The target is a type II toxin-antitoxin system VapC family toxin: MTVVLDTNAYSEWVRDGLWAEEIETATLLVIPAPVLGELRDGFLKGTRAAMNEKVLSALLESTMVAVASIGESTTHHYARFKNELRKMGKPIPTNDIWIAAIAHEVGGILLTSDAHFKYLPQVKTKLR

The starting minibinder is: DDDDDDDLSYDEVADLIKAAGKKQKAEGKEYNPAVFILLFYIIVKSPNLSLEEKEELVNNLAKNFPPHANFARRLFARVKAAAQ

The two are predicted to dock like this:
Amino acid sequence: MTVVLDTNAYSEWVRDGLWAEEIETATLLVIPAPVLGELRDGFLKGTRAAMNEKVLSALLESTMVAVASIGESTTHHYARFKNELRKMGKPIPTNDIWIAAIAHEVGGILLTSDAHFKYLPQVKTKLR
Amino acid sequence: DDDDDDDLSYDEVADLIKAAGKKQKAEGKEYNPAVFILLFYIIVKSPNLSLEEKEELVNNLAKNFPPHANFARRLFARVKAAAQ
């Protein structure tokens, strides 16, 4: 089972152990590049930047963990999702659309606390 | 007197794992994934340890952090495969 993390799911896992069953039983753990950017932005705003970066970088050393980039094929999913959200009158943040597009492309289950993703039912999600 | 701070011996790493696991157990059922992840990668990134020694320490880590035991072994299996 491929599991995809949004920014809050990663943070809740490493801090509090939330999502541990889903993450630690996954065959592949995927972190979208927009999520990495948001995590590192948050690290730089806090007082534990070096430690938080060390934890993230350590996790990324395993081939069980993959960073998923935005590629050309990803842009087709992004455009479709953005148009669908516009037609519904349900805009969501741009990074969330990229995260959804990546999760859909890799065929993973997106772990999230953000109900916005329910507007894109083709994206497999586990919502808390 | 010791090597650089990054060059922990087998016994020093084993002691860190045991102390961290004891602290987690004393604090109840909570086993912090951040602590577990850092210990795992101290093992894996150590320049002084053979692959066999690293595997022994990962098994020690799994014993001391029971909720993460299967994850530790699966993470290390990928490290072993990449070393071929």

All structures here are computed rather than measured, so read every effect on binding as a prediction drawn from them.

## Candidate 1

Problem: What happens when the binder takes tyrosine in place of Pro33, aspartate in place of Tyr41, and histidine in place of both Lys45 and Leu75?

Solution: Predicted affinity decreases. In the starting design, our incumbent, Pro33 rests against target Trp13, Val14 and Gly17, Tyr41 against target Ala58, and Leu75 against target Met64, while Lys45 forms a salt bridge with target Glu61. The candidate has no reliable pose, and no single change can be blamed.

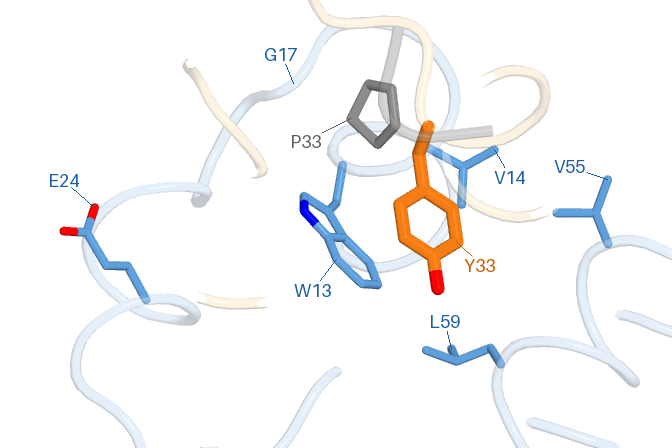
Tyrosine (orange) in place of binder Pro33 (gray), with target residues including Trp13, Val14 and Gly17 (blue). Here and below, any dashes link polar atoms that lie close in one sampled model; some don't hold up in repeat predictions, and the text doesn't count them.

## Candidate 2

Problem: What does isoleucine in place of Leu75 do in the binder's fifth helix?

Solution: The modelled interaction gets much weaker. Leucine lies against target Met64, whereas isoleucine's contacts are uncertain. The two are equal in size, so branching nearer the backbone may be the difficulty.

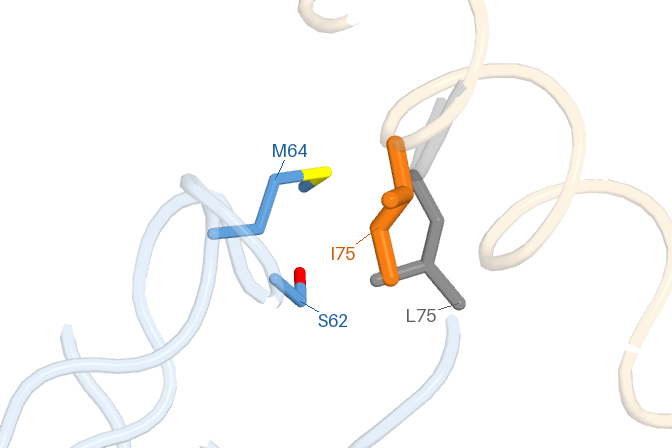
Isoleucine in place of binder Leu75, with target Ser62 and Met64.

## Candidate 3

Problem: How does methionine in place of Pro33 fare at the start of the binder's third helix?

Solution: Predicted affinity is lower, and no dependable complex emerges. Compact proline fits against target Trp13, Val14 and Gly17, where a long side chain may lack room.

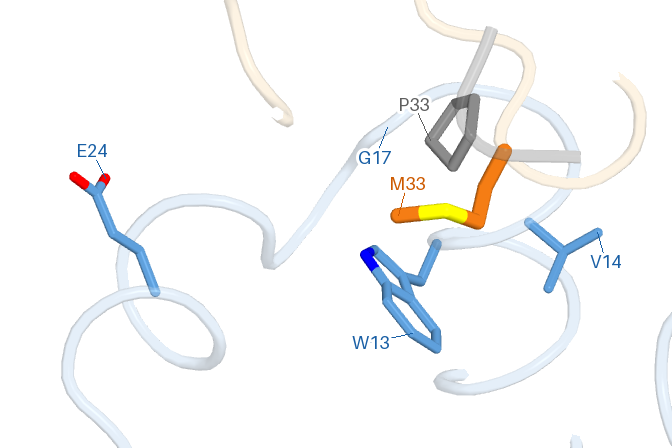
Methionine in place of binder Pro33, with target Trp13, Val14 and Gly17.

## Candidate 4

Problem: In the binder loop just before that helix, what follows from serine in place of Asn32?

Solution: Predicted affinity increases, making this the incumbent. Asparagine grazes target Val14 and Arg15, serine only Val14, and binder Phe71 loses its contact with target Met64. These contacts do not explain the gain.

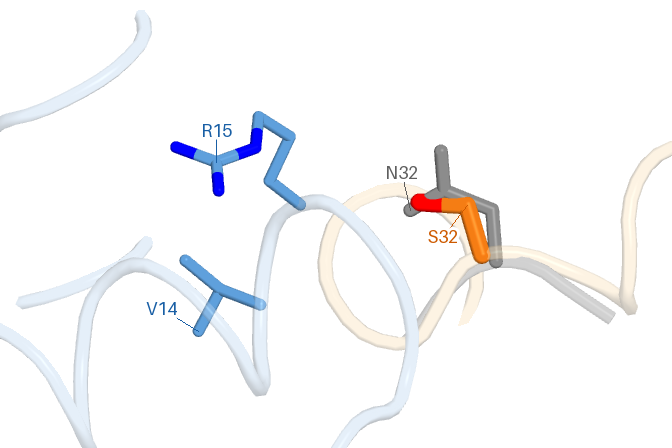
Serine in place of binder Asn32, with target Val14 and Arg15.

## Candidate 5

Problem: With Ser32 carried forward, what do you expect from methionine in place of binder Leu75?

Solution: The calculation strongly disfavors it. Methionine is hydrophobic like leucine, but without a trustworthy pose we cannot tell whether it still meets target Met64. Hydrophobicity alone seems insufficient in this incumbent.

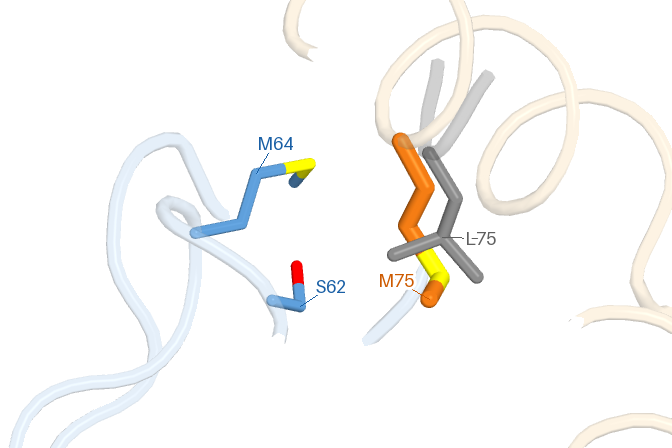
Methionine in place of binder Leu75, with target Ser62 and Met64.

## Candidate 6

Problem: What about leucine in place of Phe71, one turn earlier in the binder's fifth helix?

Solution: Predicted affinity is much lower. The phenyl ring lies against target Trp13 and Glu24, while leucine reaches only target Met64. Hydrogen bonds from binder Ala34 to target Val14 and binder His68 to target Glu24 disappear, although binder Asn70 gains one to Glu24. Leucine probably cannot replace the ring's broad contact with tryptophan.

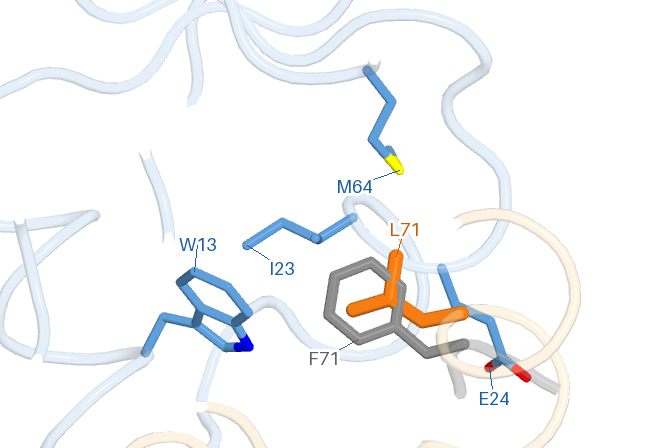
Leucine in place of binder Phe71, with target Trp13, Glu24 and Met64.

## Candidate 7

Problem: Suppose the binder has isoleucine in place of Pro33, leucine in place of Ile37, phenylalanine in place of Tyr41 and tyrosine in place of Phe71. What results?

Solution: Predicted affinity decreases sharply, and the pose is uncertain. Binder Pro33, Ile37 and Phe71 all touch target Trp13 in the incumbent, so reshaping them together may spoil a shared fit. The individual effects cannot be separated.

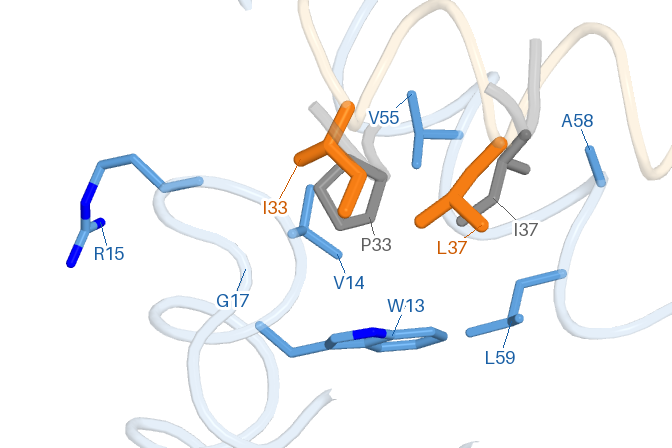
Isoleucine and leucine in place of binder Pro33 and Ile37, with target Trp13, Val14 and Leu59.

## Candidate 8

Problem: How does the binder respond to lysine in place of Ala34, tyrosine in place of Lys45, arginine in place of Phe71 and methionine in place of Arg74?

Solution: The modelled interaction gets far weaker, with no credible placement. Tyrosine cannot keep the salt bridge to target Glu61, nor methionine the hydrogen bonds to the backbone of target Glu24 and Ala26. Charges also replace side chains that meet target Val55 and Trp13. Any of these could contribute.

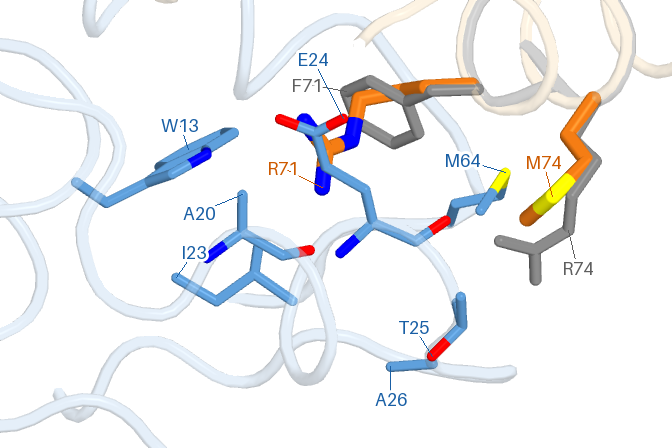
Methionine and arginine in place of binder Arg74 and Phe71, overlaid on the incumbent's pose, with target Trp13, Glu24 and Ala26.

## Candidate 9

Problem: What is the effect of lysine in place of Arg74, in the binder's fifth helix?

Solution: Predicted affinity is lower. Lysine keeps the hydrogen bonds to the backbone of target Glu24 and Ala26 and adds one to that of Thr25, but no longer packs against Thr25. Arginine's broad, flat tip may suit this surface better than charge alone.

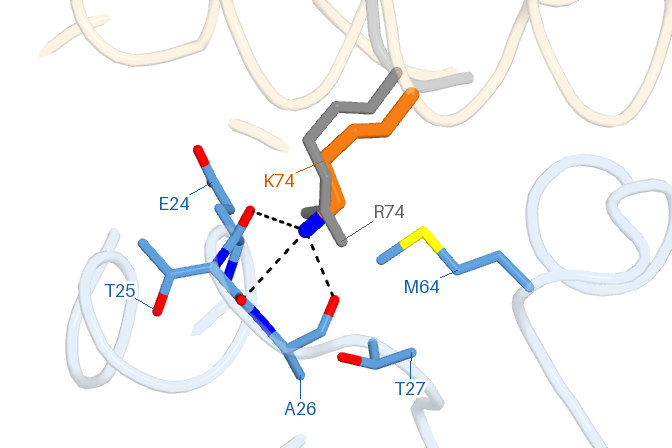
Lysine in place of binder Arg74, with target Glu24, Thr25 and Ala26.

## Candidate 10

Problem: Back in the third helix, what comes of leucine in place of binder Pro33?

Solution: It is heavily disfavored by the calculation. Its contacts are unresolved, but as with methionine, extra bulk may crowd the spot proline occupies beside target Trp13 and Val14.

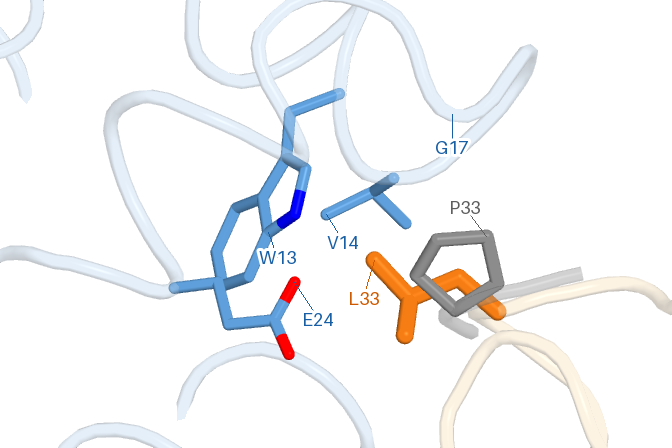
Leucine in place of binder Pro33, with target Trp13, Val14 and Gly17.

## Candidate 11

Problem: And phenylalanine in place of Ser32, in the adjoining binder loop?

Solution: Predicted affinity decreases greatly. Serine only brushes target Val14, and the candidate cannot be placed with confidence. The loop may pass too near the target to accommodate a ring.

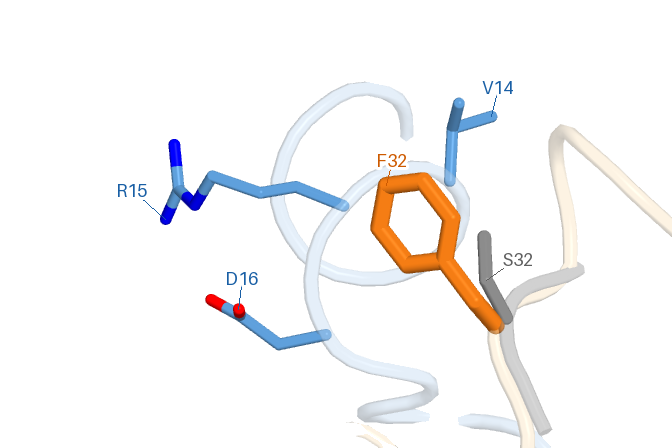
Phenylalanine in place of binder Ser32, with target Val14, Arg15 and Asp16.

## Candidate 12

Problem: What if the binder carries glutamine in place of Pro33, leucine in place of Ala34, and isoleucine in place of both Phe71 and Arg78?

Solution: Predicted affinity is far lower, and the new contacts are unknown. Two small residues beside target Val14 grow, the ring against target Trp13 goes, and isoleucine cannot reproduce arginine's hydrogen bonds to target Thr63. Each is a plausible cost.

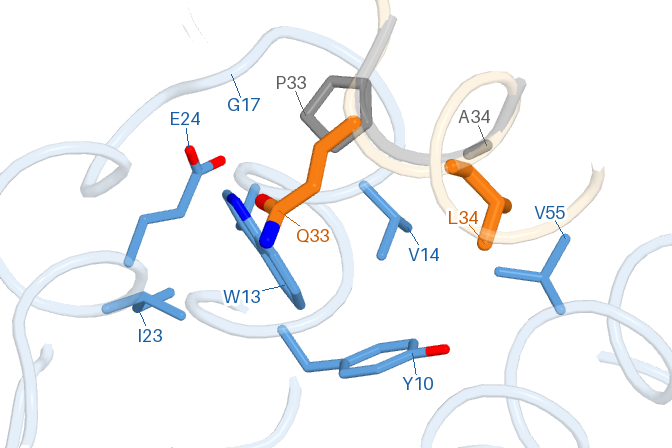
Leucine and glutamine in place of binder Ala34 and Pro33, overlaid on the incumbent's pose, with target Trp13, Val14 and Val55.

## Candidate 13

Problem: What does isoleucine in place of binder Phe71 do by itself?

Solution: The modelled interaction becomes much weaker. No clear pose remains to inspect, but the result echoes leucine's and suggests that a branched aliphatic group substitutes poorly for the ring against target Trp13.

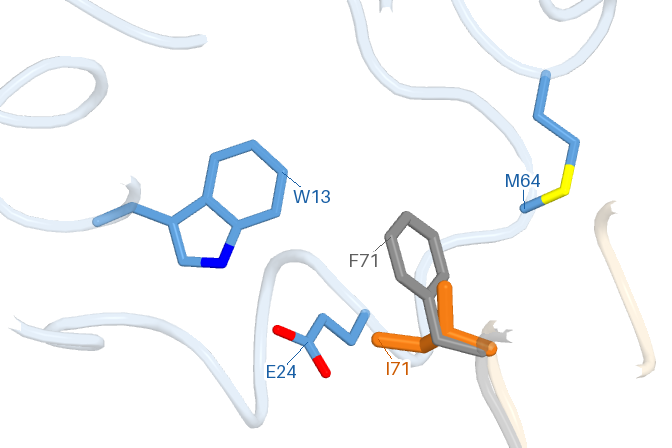
Isoleucine in place of binder Phe71, overlaid on the incumbent's pose, with target Trp13, Glu24 and Met64.

## Candidate 14

Problem: Consider valine in place of Pro33, methionine in place of Ala34, tyrosine in place of Phe71 and valine in place of Arg74. How does this binder compare?

Solution: The calculation strongly disfavors it and leaves its position in doubt. Possible causes include added bulk near target Val14, a hydroxyl near target Trp13, and removal of arginine's hydrogen bonds to the target backbone.

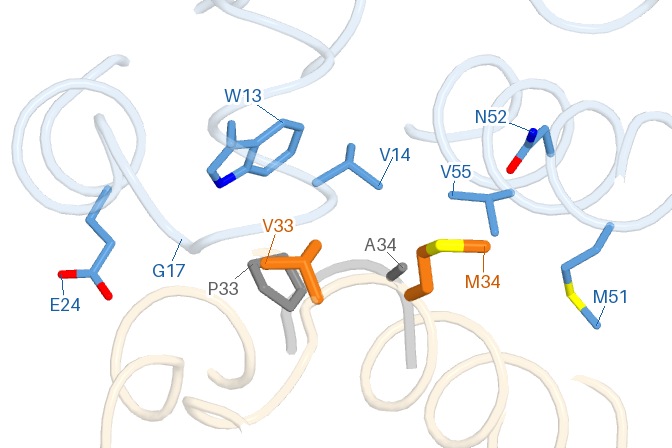
Methionine and valine in place of binder Ala34 and Pro33, with target Trp13, Val14 and Val55.

## Candidate 15

Problem: Where do threonine in place of Ile37, glutamine in place of Lys45, aspartate in place of Phe71 and asparagine in place of Arg74 leave the binder?

Solution: Predicted affinity decreases steeply, with no convincing pose. In the incumbent, Ile37 covers target Trp13, Ala58 and Leu59, and Phe71 shares that tryptophan. Polar replacements probably suit this patch poorly, though losing positive charges near target Glu61 and Glu24 may also matter.

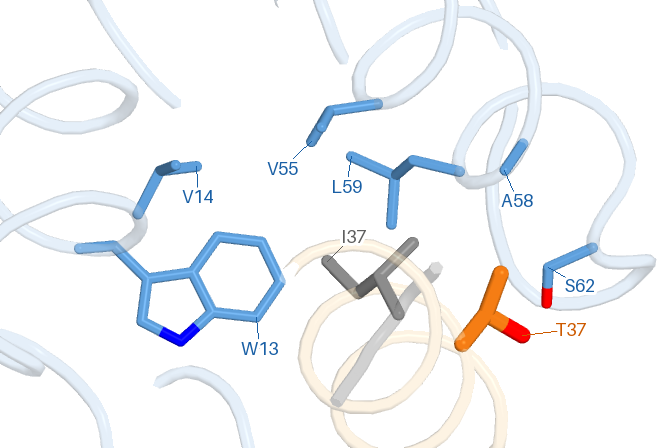
Threonine in place of binder Ile37, with target Trp13, Ala58 and Leu59.

## Candidate 16

Problem: What do you predict for a binder with threonine in place of Pro33, asparagine in place of Ile37, phenylalanine in place of Arg74 and lysine in place of Arg78?

Solution: The modelled interaction gets far weaker, and its geometry is unreliable. Two nonpolar neighbors of target Trp13 turn polar, and both arginines that bond to the target backbone and flank target Met64 are replaced. We cannot say which matters most.

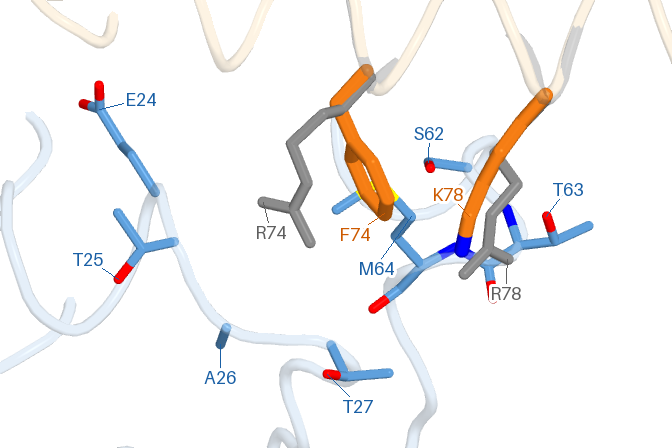
Phenylalanine and lysine in place of binder Arg74 and Arg78, overlaid on the incumbent's pose, with target Glu24, Thr63 and Met64.

## Candidate 17

Problem: How does histidine in place of Tyr41 fare in the binder's third helix?

Solution: Predicted affinity is higher, and this becomes the incumbent. Histidine touches target Ala58 and Glu61 just as tyrosine does, while a salt bridge appears between binder Asp5 and target Lys54. The smaller ring may let the binder settle differently, though the local contacts offer no explanation.

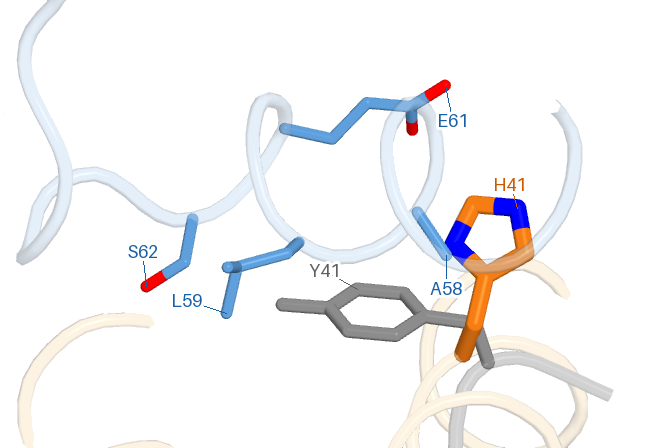
Histidine in place of binder Tyr41, with target Ala58 and Glu61.

## Candidate 18

Problem: Keeping binder Ser32 and His41, what happens with alanine in place of Pro33, glycine in place of Ala34, methionine in place of Leu75 and glutamate in place of Ala82?

Solution: The modelled interaction gets stronger, and all four changes enter the incumbent. Binder Ala33 still rests on target Trp13 and now makes backbone hydrogen bonds with target Trp13 and Val14. Unlike proline, alanine has an amide hydrogen to donate, which may help. Binder Gly34 trades alanine's packing against target Val14 and Val55 for a backbone hydrogen bond with Val14.

Binder Met75 reaches target Ser62 as well as Met64, and binder Glu82 just skims target Thr63. Elsewhere, binder Phe71 shifts from target Glu24 to Ile23, binder Asp5 loses its salt bridge, and binder His68 loses its hydrogen bond. No single change can take the credit, and since methionine alone was strongly disfavored, its effect seems to depend on context.

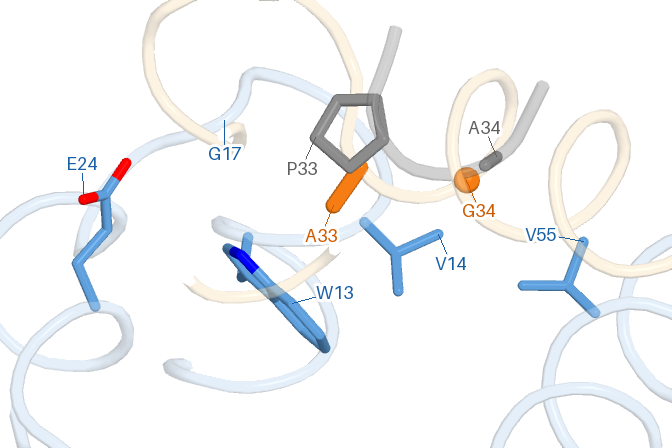
Alanine and glycine in place of binder Pro33 and Ala34, with target Trp13, Val14 and Val55.

## Candidate 19

Problem: What follows from lysine in place of Met75, in the binder's fifth helix?

Solution: Predicted affinity is much lower, so the incumbent stays. Methionine sits against target Ser62 and Met64, whereas lysine makes only glancing contact with these and target Ala58. Its charged tip probably suits the nonpolar surface of Met64 poorly.

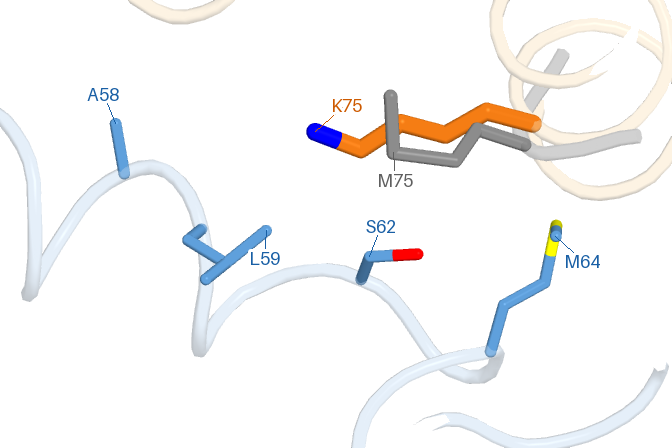
Lysine in place of binder Met75, with target Ala58, Ser62 and Met64.

## What this target wants

Candidate 18 is the best overall, with predicted affinity far higher than the starting design's. It carries Ser32, Ala33, Gly34, His41, Met75 and Glu82: DDDDDDDLSYDEVADLIKAAGKKQKAEGKEYSAGVFILLFHIIVKSPNLSLEEKEELVNNLAKNFPPHANFARRMFARVKAEAQ

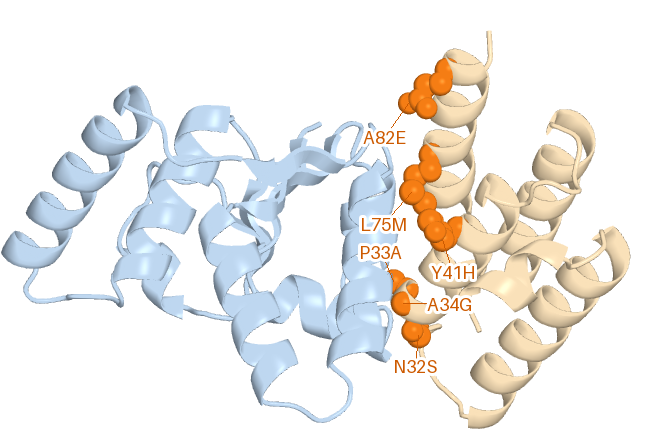
The final complex, with the target pale blue, the binder pale orange and side chains that differ from the start as orange spheres.

The predictions favor small residues at binder positions 32 to 34, where the start of a helix hydrogen-bonds to the backbone of target Trp13 and Val14. Beside them, they favor a hydrophobic center, with binder Ile37 and the aromatic Phe71 sharing target Trp13 and Leu59. Binder position 75 calls for a nonpolar partner for target Met64, either leucine or, in the final combination, methionine.

Around that center, the favored design sets His41 against target Ala58 and pairs Lys45 with target Glu61. Its Arg74 bonds to the backbone of target Glu24 and Ala26, and its Arg78 to that of target Thr27 and Thr63. Binder Ile37, Lys45 and Arg78 are never changed alone, so their roles are less certain.

On the binder, the predictions argue against bulky side chains at positions 32 and 33 and probably 34, aliphatic substitutes for Phe71, lysine at 74, and isoleucine or lysine at 75.